We began with a minibinder of 67 residues, set against a YkgJ family cysteine cluster protein from Pseudomonadota.

The target sequence was: MNFETSTRSCQPCTARCDGWVRINVFDQPVLPGKPCPHSAGPPTKHGGGGCKIYAERPLDPCVNFSCGWVREASHLPAWMKPNEAKVIVLPAWTTWRTFPVDLALPVGPMVPHKALKWLQQYSKEQFRPLIYTEQEVDRNGHFTGEQRVLGFGPPTFQQEMVELVRDRRLG

The starting design was: MSERERRERRARRLRRAAEELARRQPLRVLSMDVSPDIFFLVMQLPDGSAIFIGLVPDGEFASLFRR

Co-folded model of the target and the binder:
Amino acid sequence: MNFETSTRSCQPCTARCDGWVRINVFDQPVLPGKPCPHSAGPPTKHGGGGCKIYAERPLDPCVNFSCGWVREASHLPAWMKPNEAKVIVLPAWTTWRTFPVDLALPVGPMVPHKALKWLQQYSKEQFRPLIYTEQEVDRNGHFTGEQRVLGFGPPTFQQEMVELVRDRRLG
Amino acid sequence: MSERERRERRARRLRRAAEELARRQPLRVLSMDVSPDIFFLVMQLPDGSAIFIGLVPDGEFASLFRR
């Protein structure tokens, strides 16, 4: 008796390597505006894409990473693939009380409106507070390294967000 | 530019981002601290849901939510 699993694949998506999930690869920081030096970027009709050192990728953070779209196929619609919807969803990234809290990281400066509206509605329907970010961009269109953190959920969840910011400033 | 001036610029940018959000939908401010040391806003939508917006320096996001 076999249990069939999702056949979703992140290929040819390179959103993590392009800096939208903040990581270190061989002690090189990968963040918005500073893509992994081993990334060829997303594929185009003229070629490109993927990892230039694929066979030599470190186990962490590269080989072991799986985006939420691949893992949560039954819950996230097909159009929410990161390089298409321009958002990376990491389900149950943390918890609040007994509720899972989802994290959404934009591929770009902000989560696109269509994806954000869907995620906010999903959050309400499933009682899953949502945390998402927006990247600060200067007048020339360059990422500054600062980001805004946004929380979506009931007012009591937002009290926890307030306390986290206050504790960071006090400590 | 001084550190105080940098903080004031960041606070103004947060305020502008919140005003832009409020123009797109009716929001009521529940809580706010937009000062040199602390930057957040909590706003409530008509359906009772709420939105938090705050500033986090690059590299510190994960430490806020420790996993």

Every structure and effect I describe came from a computer's prediction of the interface, and none was measured.

The binder laid its third strand alongside a target strand, with binder A50, F52, G54 and V56 making backbone hydrogen bonds to target G153, G151, V149 and Q147, respectively. From the binder's second helix, F61 and F65 reached a hydrophobic patch around target W93, I131 and V149. On its first helix, R10 and R13 formed salt bridges with acidic target residues. Each candidate was built from the running best and compared with it, beginning with this design.

With V56S introduced, the predicted affinity of the binder for the target fell. The valine had rested against target V149 while its backbone paired with target Q147, and the serine version could not be placed reliably. Serine is small, polar and less inclined to form a strand, so it may have weakened both the packing and the pairing. We kept the valine.

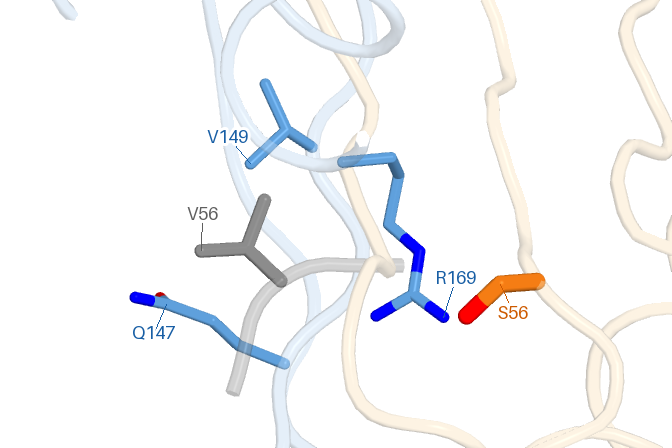
V56S is overlaid on the earlier pose near target Q147, V149 and R169, with the old side chain gray, the new one orange and the target's residues blue. Only one of the repeated predictions is pictured each time, with dashes for its possible hydrogen bonds; the description keeps to bonds found in a majority of the models.

As for A50L, this candidate was predicted to bind more tightly. Like the alanine, the leucine touched target P155 and Q158 and kept a backbone hydrogen bond to Q158, though the pairing with target G153 disappeared. Elsewhere, some contacts were lost, while binder R24, F40 and I51 gained packing on target M110, V165 and L150, respectively. The larger nonpolar side chain probably covered the proline better. This became the running best.

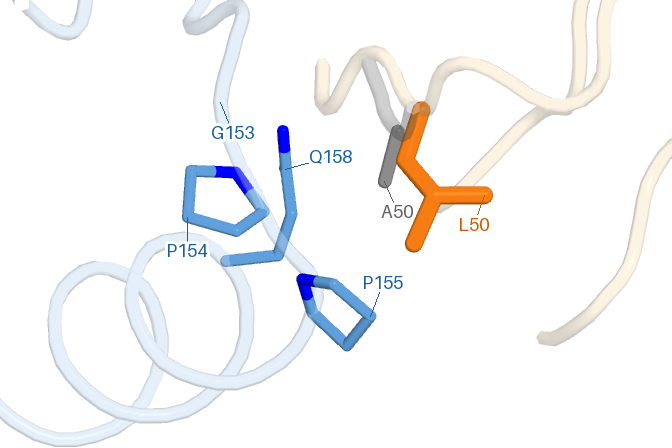
A50L is shown with target G153, P154, P155 and Q158.

Under F40Y, computed affinity held roughly steady. On the binder's second strand, the phenylalanine had leaned on target V162 and V165. Tyrosine kept V162, let go of V165 and hydrogen bonded to target R166, while binder F52 lost its hold on target Q158. The gains and losses seemed to cancel, and F40 stayed.

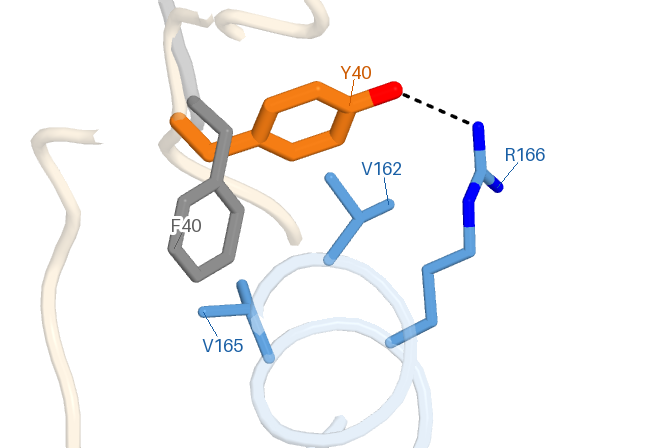
F40Y is shown beside target V162, V165 and R166.

With L64E and R66W introduced together, predicted affinity fell sharply. Binder L64, in the second helix, had lain against target V165 and R168, and binder R66 had packed on target W93 and hydrogen bonded to its backbone. No dependable arrangement emerged for the pair. A charge beside a valine could be costly, as could exchanging a flexible hydrogen bond donor for a bulky ring, but the two could not be separated. Neither was kept.

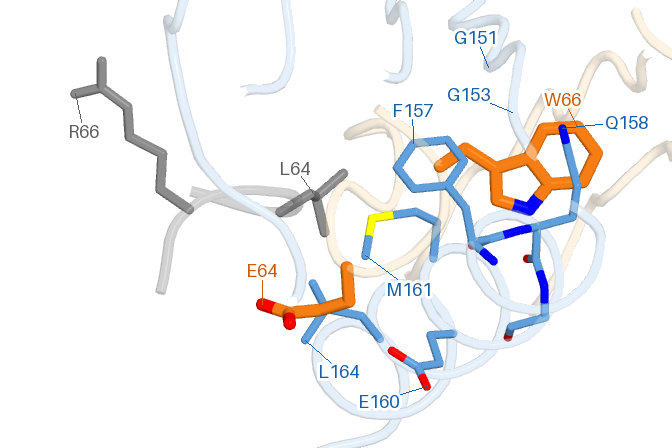
L64E and R66W are overlaid on the earlier pose, with target G151, G153, F157, Q158 and M161 among the residues drawn.

The candidate combining I51T and V56L was expected to bind far more loosely. Both sat on the pairing strand, where I51 had covered target L150 and V56 had covered target V149, and the new complex was too uncertain to read. Threonine offers less nonpolar surface, and leucine lacks valine's strand-favoring branch near the backbone. Either might have mattered, and we dropped both.

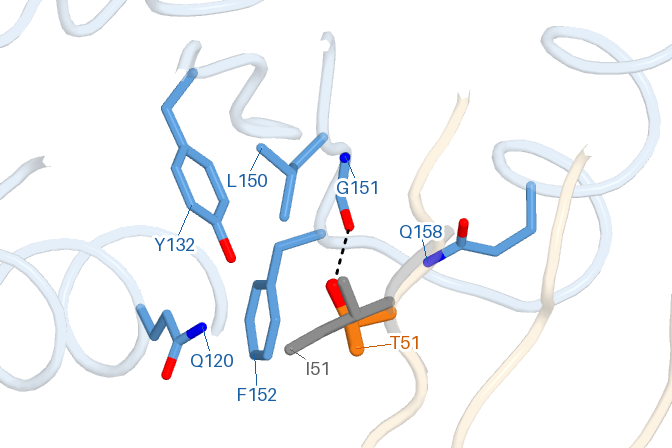
I51T is shown with target Q120, Y132, L150, G151, F152 and Q158.

Under S63W, modelled affinity went down steeply. This serine in the binder's second helix had only grazed target R168, so its contacts did not explain the loss. With no trustworthy structure for the variant, I can only suggest that tryptophan crowded the interface or disturbed the helix. The serine remained.

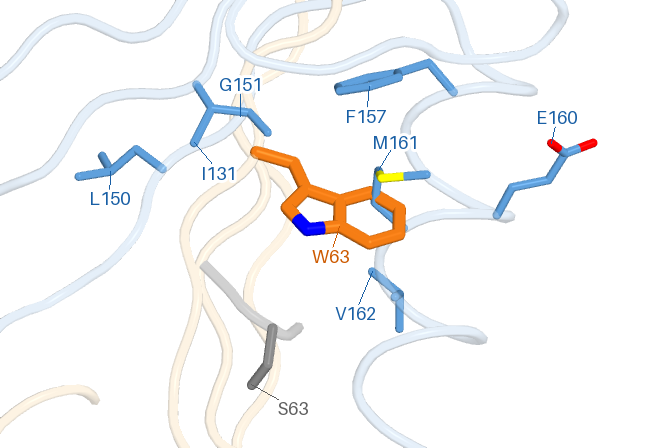
S63W is overlaid on the earlier pose, with target I131, L150, F157, M161 and V162 among the residues drawn.

With F52V introduced, predicted affinity dropped a long way. The phenylalanine had sat in the middle of the pairing strand, touching target V149, L150, G151, Q158 and M161, and so spanning the target's strand and neighboring helix. The variant found no convincing position. Valine suits a strand but presumably could not reach across that space, and it was set aside.

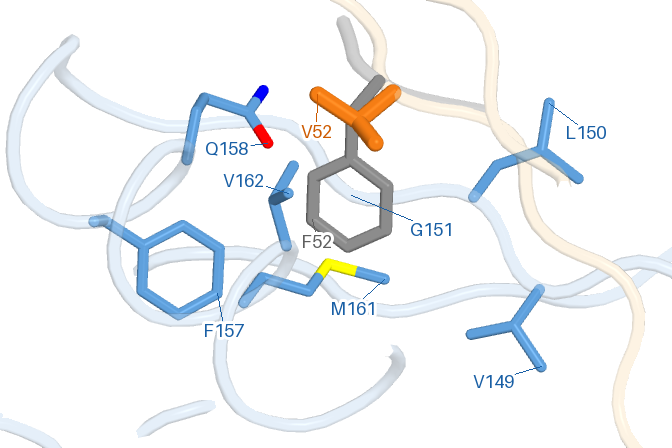
F52V is shown among target V149, L150, G151, F157, Q158, M161 and V162.

Turning to S49A with F52Y, the binder was predicted to hold the target much more weakly. Binder S49 had rested on target F152 at the start of the pairing strand, and how either new residue sat was unresolved. Tyrosine preserved the ring at position 52 but may have pushed a hydroxyl into largely nonpolar surroundings. Since S49A came with it, that remained a guess, and neither went forward.

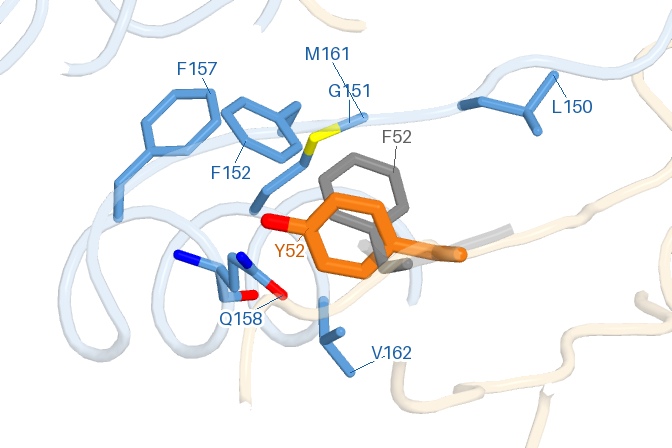
F52Y is shown among target L150, G151, F152, F157, Q158, M161 and V162.

Under F52A, computed affinity went down heavily. Alanine left only a methyl group where the ring had met target V149, Q158 and M161, and no credible complex resulted. An unfilled hollow was the likely cost, so we retained the phenylalanine.

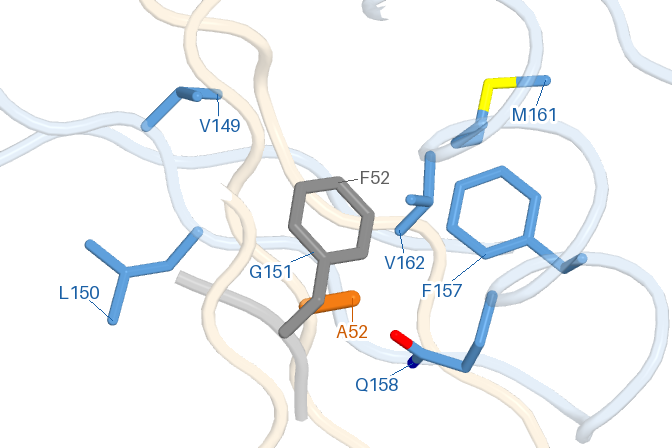
F52A is overlaid on the earlier pose among target V149, L150, G151, F157, Q158, M161 and V162.

With F52I introduced, predicted affinity again fell sharply, and the binder's placement was uncertain. Isoleucine is strongly hydrophobic and comfortable in a strand, so those properties alone did not seem enough. Taken together, the variants suggested that the space beside target M161 needed the reach and flat shape of phenylalanine, which stayed.

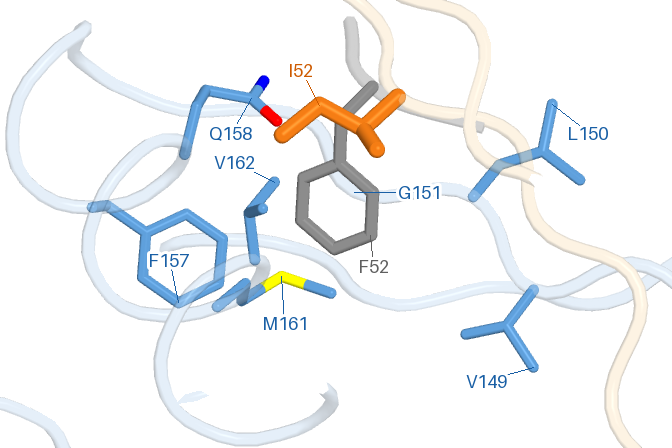
F52I is shown among target V149, L150, G151, F157, Q158, M161 and V162.

As for A17L with L45Y, this candidate was expected to bind far more loosely. Binder A17, on the first helix, had touched target R148, and binder L45, on the second strand, had touched target F152. Both replacements added bulk at existing contacts and might have caused crowding, but without a reliable model of the complex I could not single one out. Both were discarded.

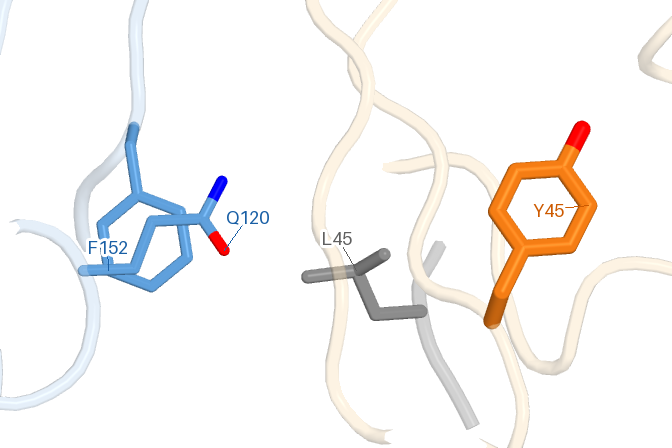
L45Y is overlaid on the earlier pose beside target Q120 and F152.

Under R13Y and L50F together, modelled affinity went down by a large margin. Binder R13 had formed salt bridges with target E136 and E146, which a neutral tyrosine cannot do. Binder L50 had fitted against target P155 and Q158, where a rigid ring might sit less easily. The variant's position was unclear, as was each replacement's share of the loss, and the running best stood.

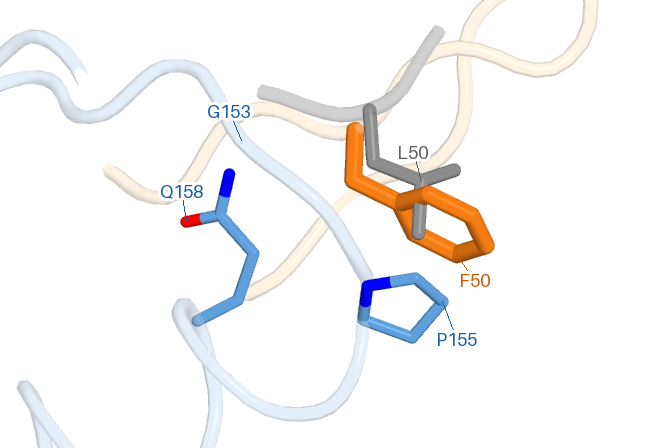
L50F is shown with target G153, P155 and Q158.

With G54V introduced, predicted affinity rose. The valine kept the glycine's backbone pairing with target V149, while binder F52 gained contact with target F157 and binder D58 lost its packing on target G145. The contacts at position 54 itself were unchanged, so the benefit may have come from valine steadying a strand that glycine had left flexible. This became the running best, now carrying A50L and G54V.

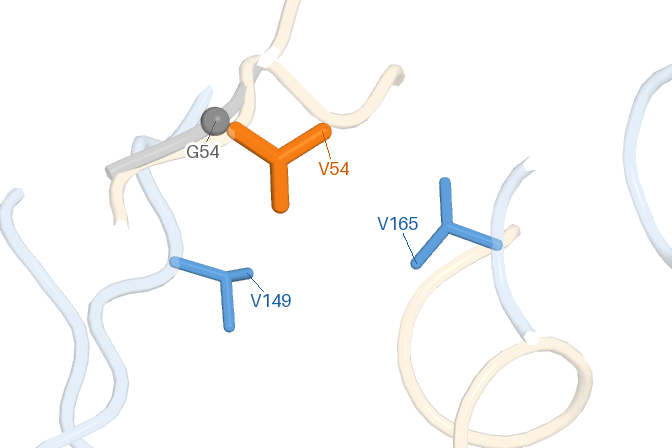
G54V is shown beside target V149 and V165.

The pairing of L50K with L64S was predicted to bind much more loosely. One leucine had packed against target P155 and Q158, the other against target R168, and the variant could not be positioned with any assurance. Both replacements put polar groups where nonpolar ones had been, which plausibly cost packing at one site or both. We kept the leucines.

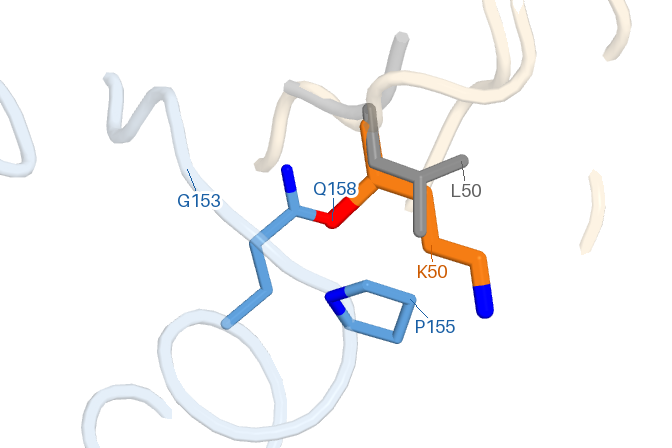
L50K is shown with target G153, P155 and Q158.

Under L64V, computed affinity stayed about level. The valine preserved the leucine's contact with target R168 and also touched target V165. A smaller hydrophobic side chain therefore seemed acceptable here, but it offered no clear advantage and was not adopted.

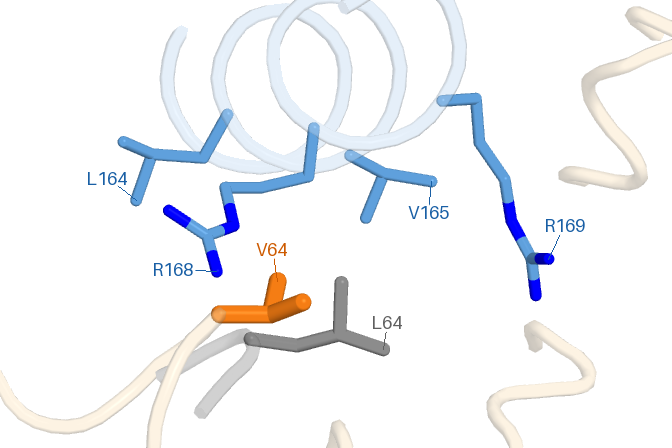
L64V is shown near target L164, V165, R168 and R169.

With I53L introduced, predicted affinity rose. On the pairing strand, isoleucine had touched target R148 and L150, whereas leucine touched only L150, and binder I38 also lost contact with target R166. These losses did not explain the improvement, although leucine's shape may have suited L150 better. I53L joined the running best.

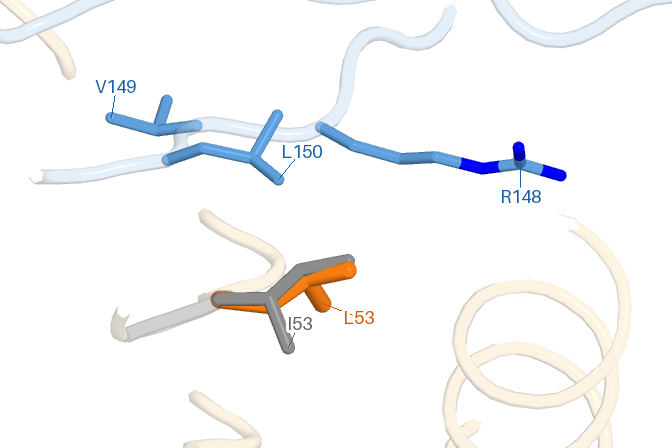
I53L is shown with target R148, V149 and L150.

As for A17I with R67S, the candidate was expected to bind more tightly. The isoleucine packed on target R148 as the alanine had, perhaps covering more of its hydrocarbon stem. At the binder's tail, R67 had only skimmed target R168, and the serine lightly brushed target T94 and R168. Elsewhere, binder I38 regained target R166 and the backbone of binder L55 hydrogen bonded to target R169, while some nearby packing was lost. Neither replacement could be credited alone, and both entered the running best.

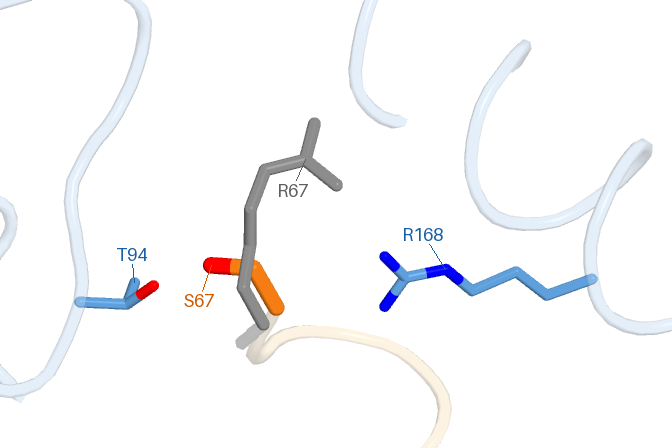
R67S is shown near target T94 and R168.

Under I51R, modelled affinity went down. Isoleucine had covered target L150 and F152, but arginine kept only F152. Binder S49 also lost target F152, and the salt bridge between binder D47 and target K124 disappeared, despite new packing elsewhere. A charged side chain seemed a poor match for this hydrophobic patch, so I51 stayed.

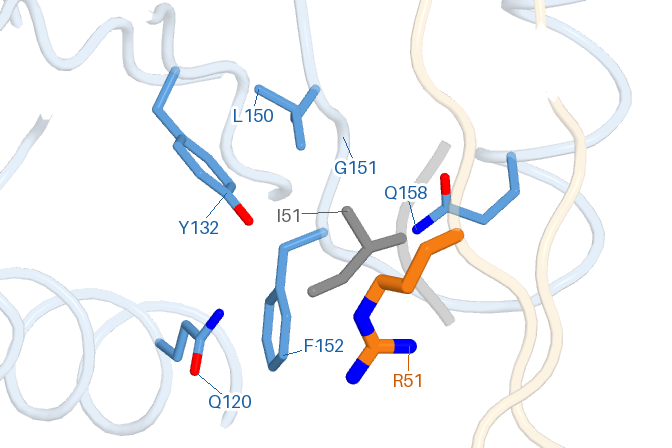
I51R is shown with target Q120, Y132, L150, G151, F152 and Q158.

The best design overall thus carried A17I, A50L, I53L, G54V and R67S. It was predicted to bind far more tightly than the starting design, and its interface was modelled with confidence.

Its sequence was: MSERERRERRARRLRRIAEELARRQPLRVLSMDVSPDIFFLVMQLPDGSLIFLVLVPDGEFASLFRS

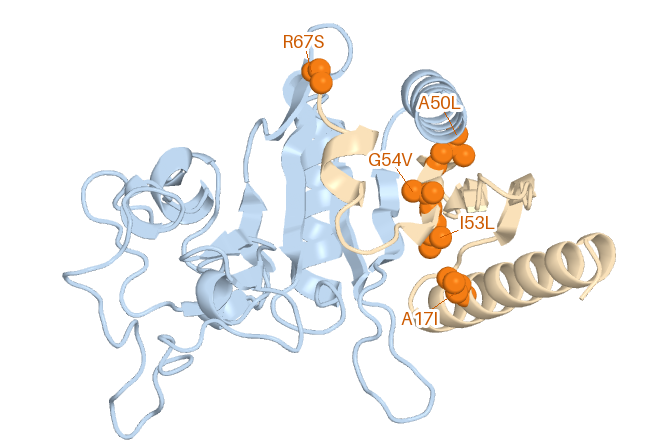
The whole final complex is shown with the target pale blue, the binder pale orange and the side chains that differ from the start as orange spheres.

So what did this target want? The predictions favored a binder strand paired with target Q147, V149 and G151 and lined with nonpolar side chains. The clearest preference was phenylalanine at binder position 52, against target F157, Q158 and M161. Around it, they favored leucine at 50 against target P155, isoleucine at 51 over target L150 and F152, leucine at 53 on target L150, and valines at 54 and 56 by target V149.

Beyond the strand, the best model kept binder F61 and F65 on the patch around target W93 and I131, and salt bridges from binder R13, D47 and D58 to target E136 and E146, K124, and R22, respectively. None of these was tested alone, and isoleucine at binder position 17 and serine at 67 were favored only as a pair. Binder position 40 accepted either phenylalanine or tyrosine, and 64 either leucine or valine, with little predicted difference. What the predictions advised against was giving up the ring at 52, putting serine at 56 or arginine at 51, and placing tryptophan at 63, even though that position had hardly met the target.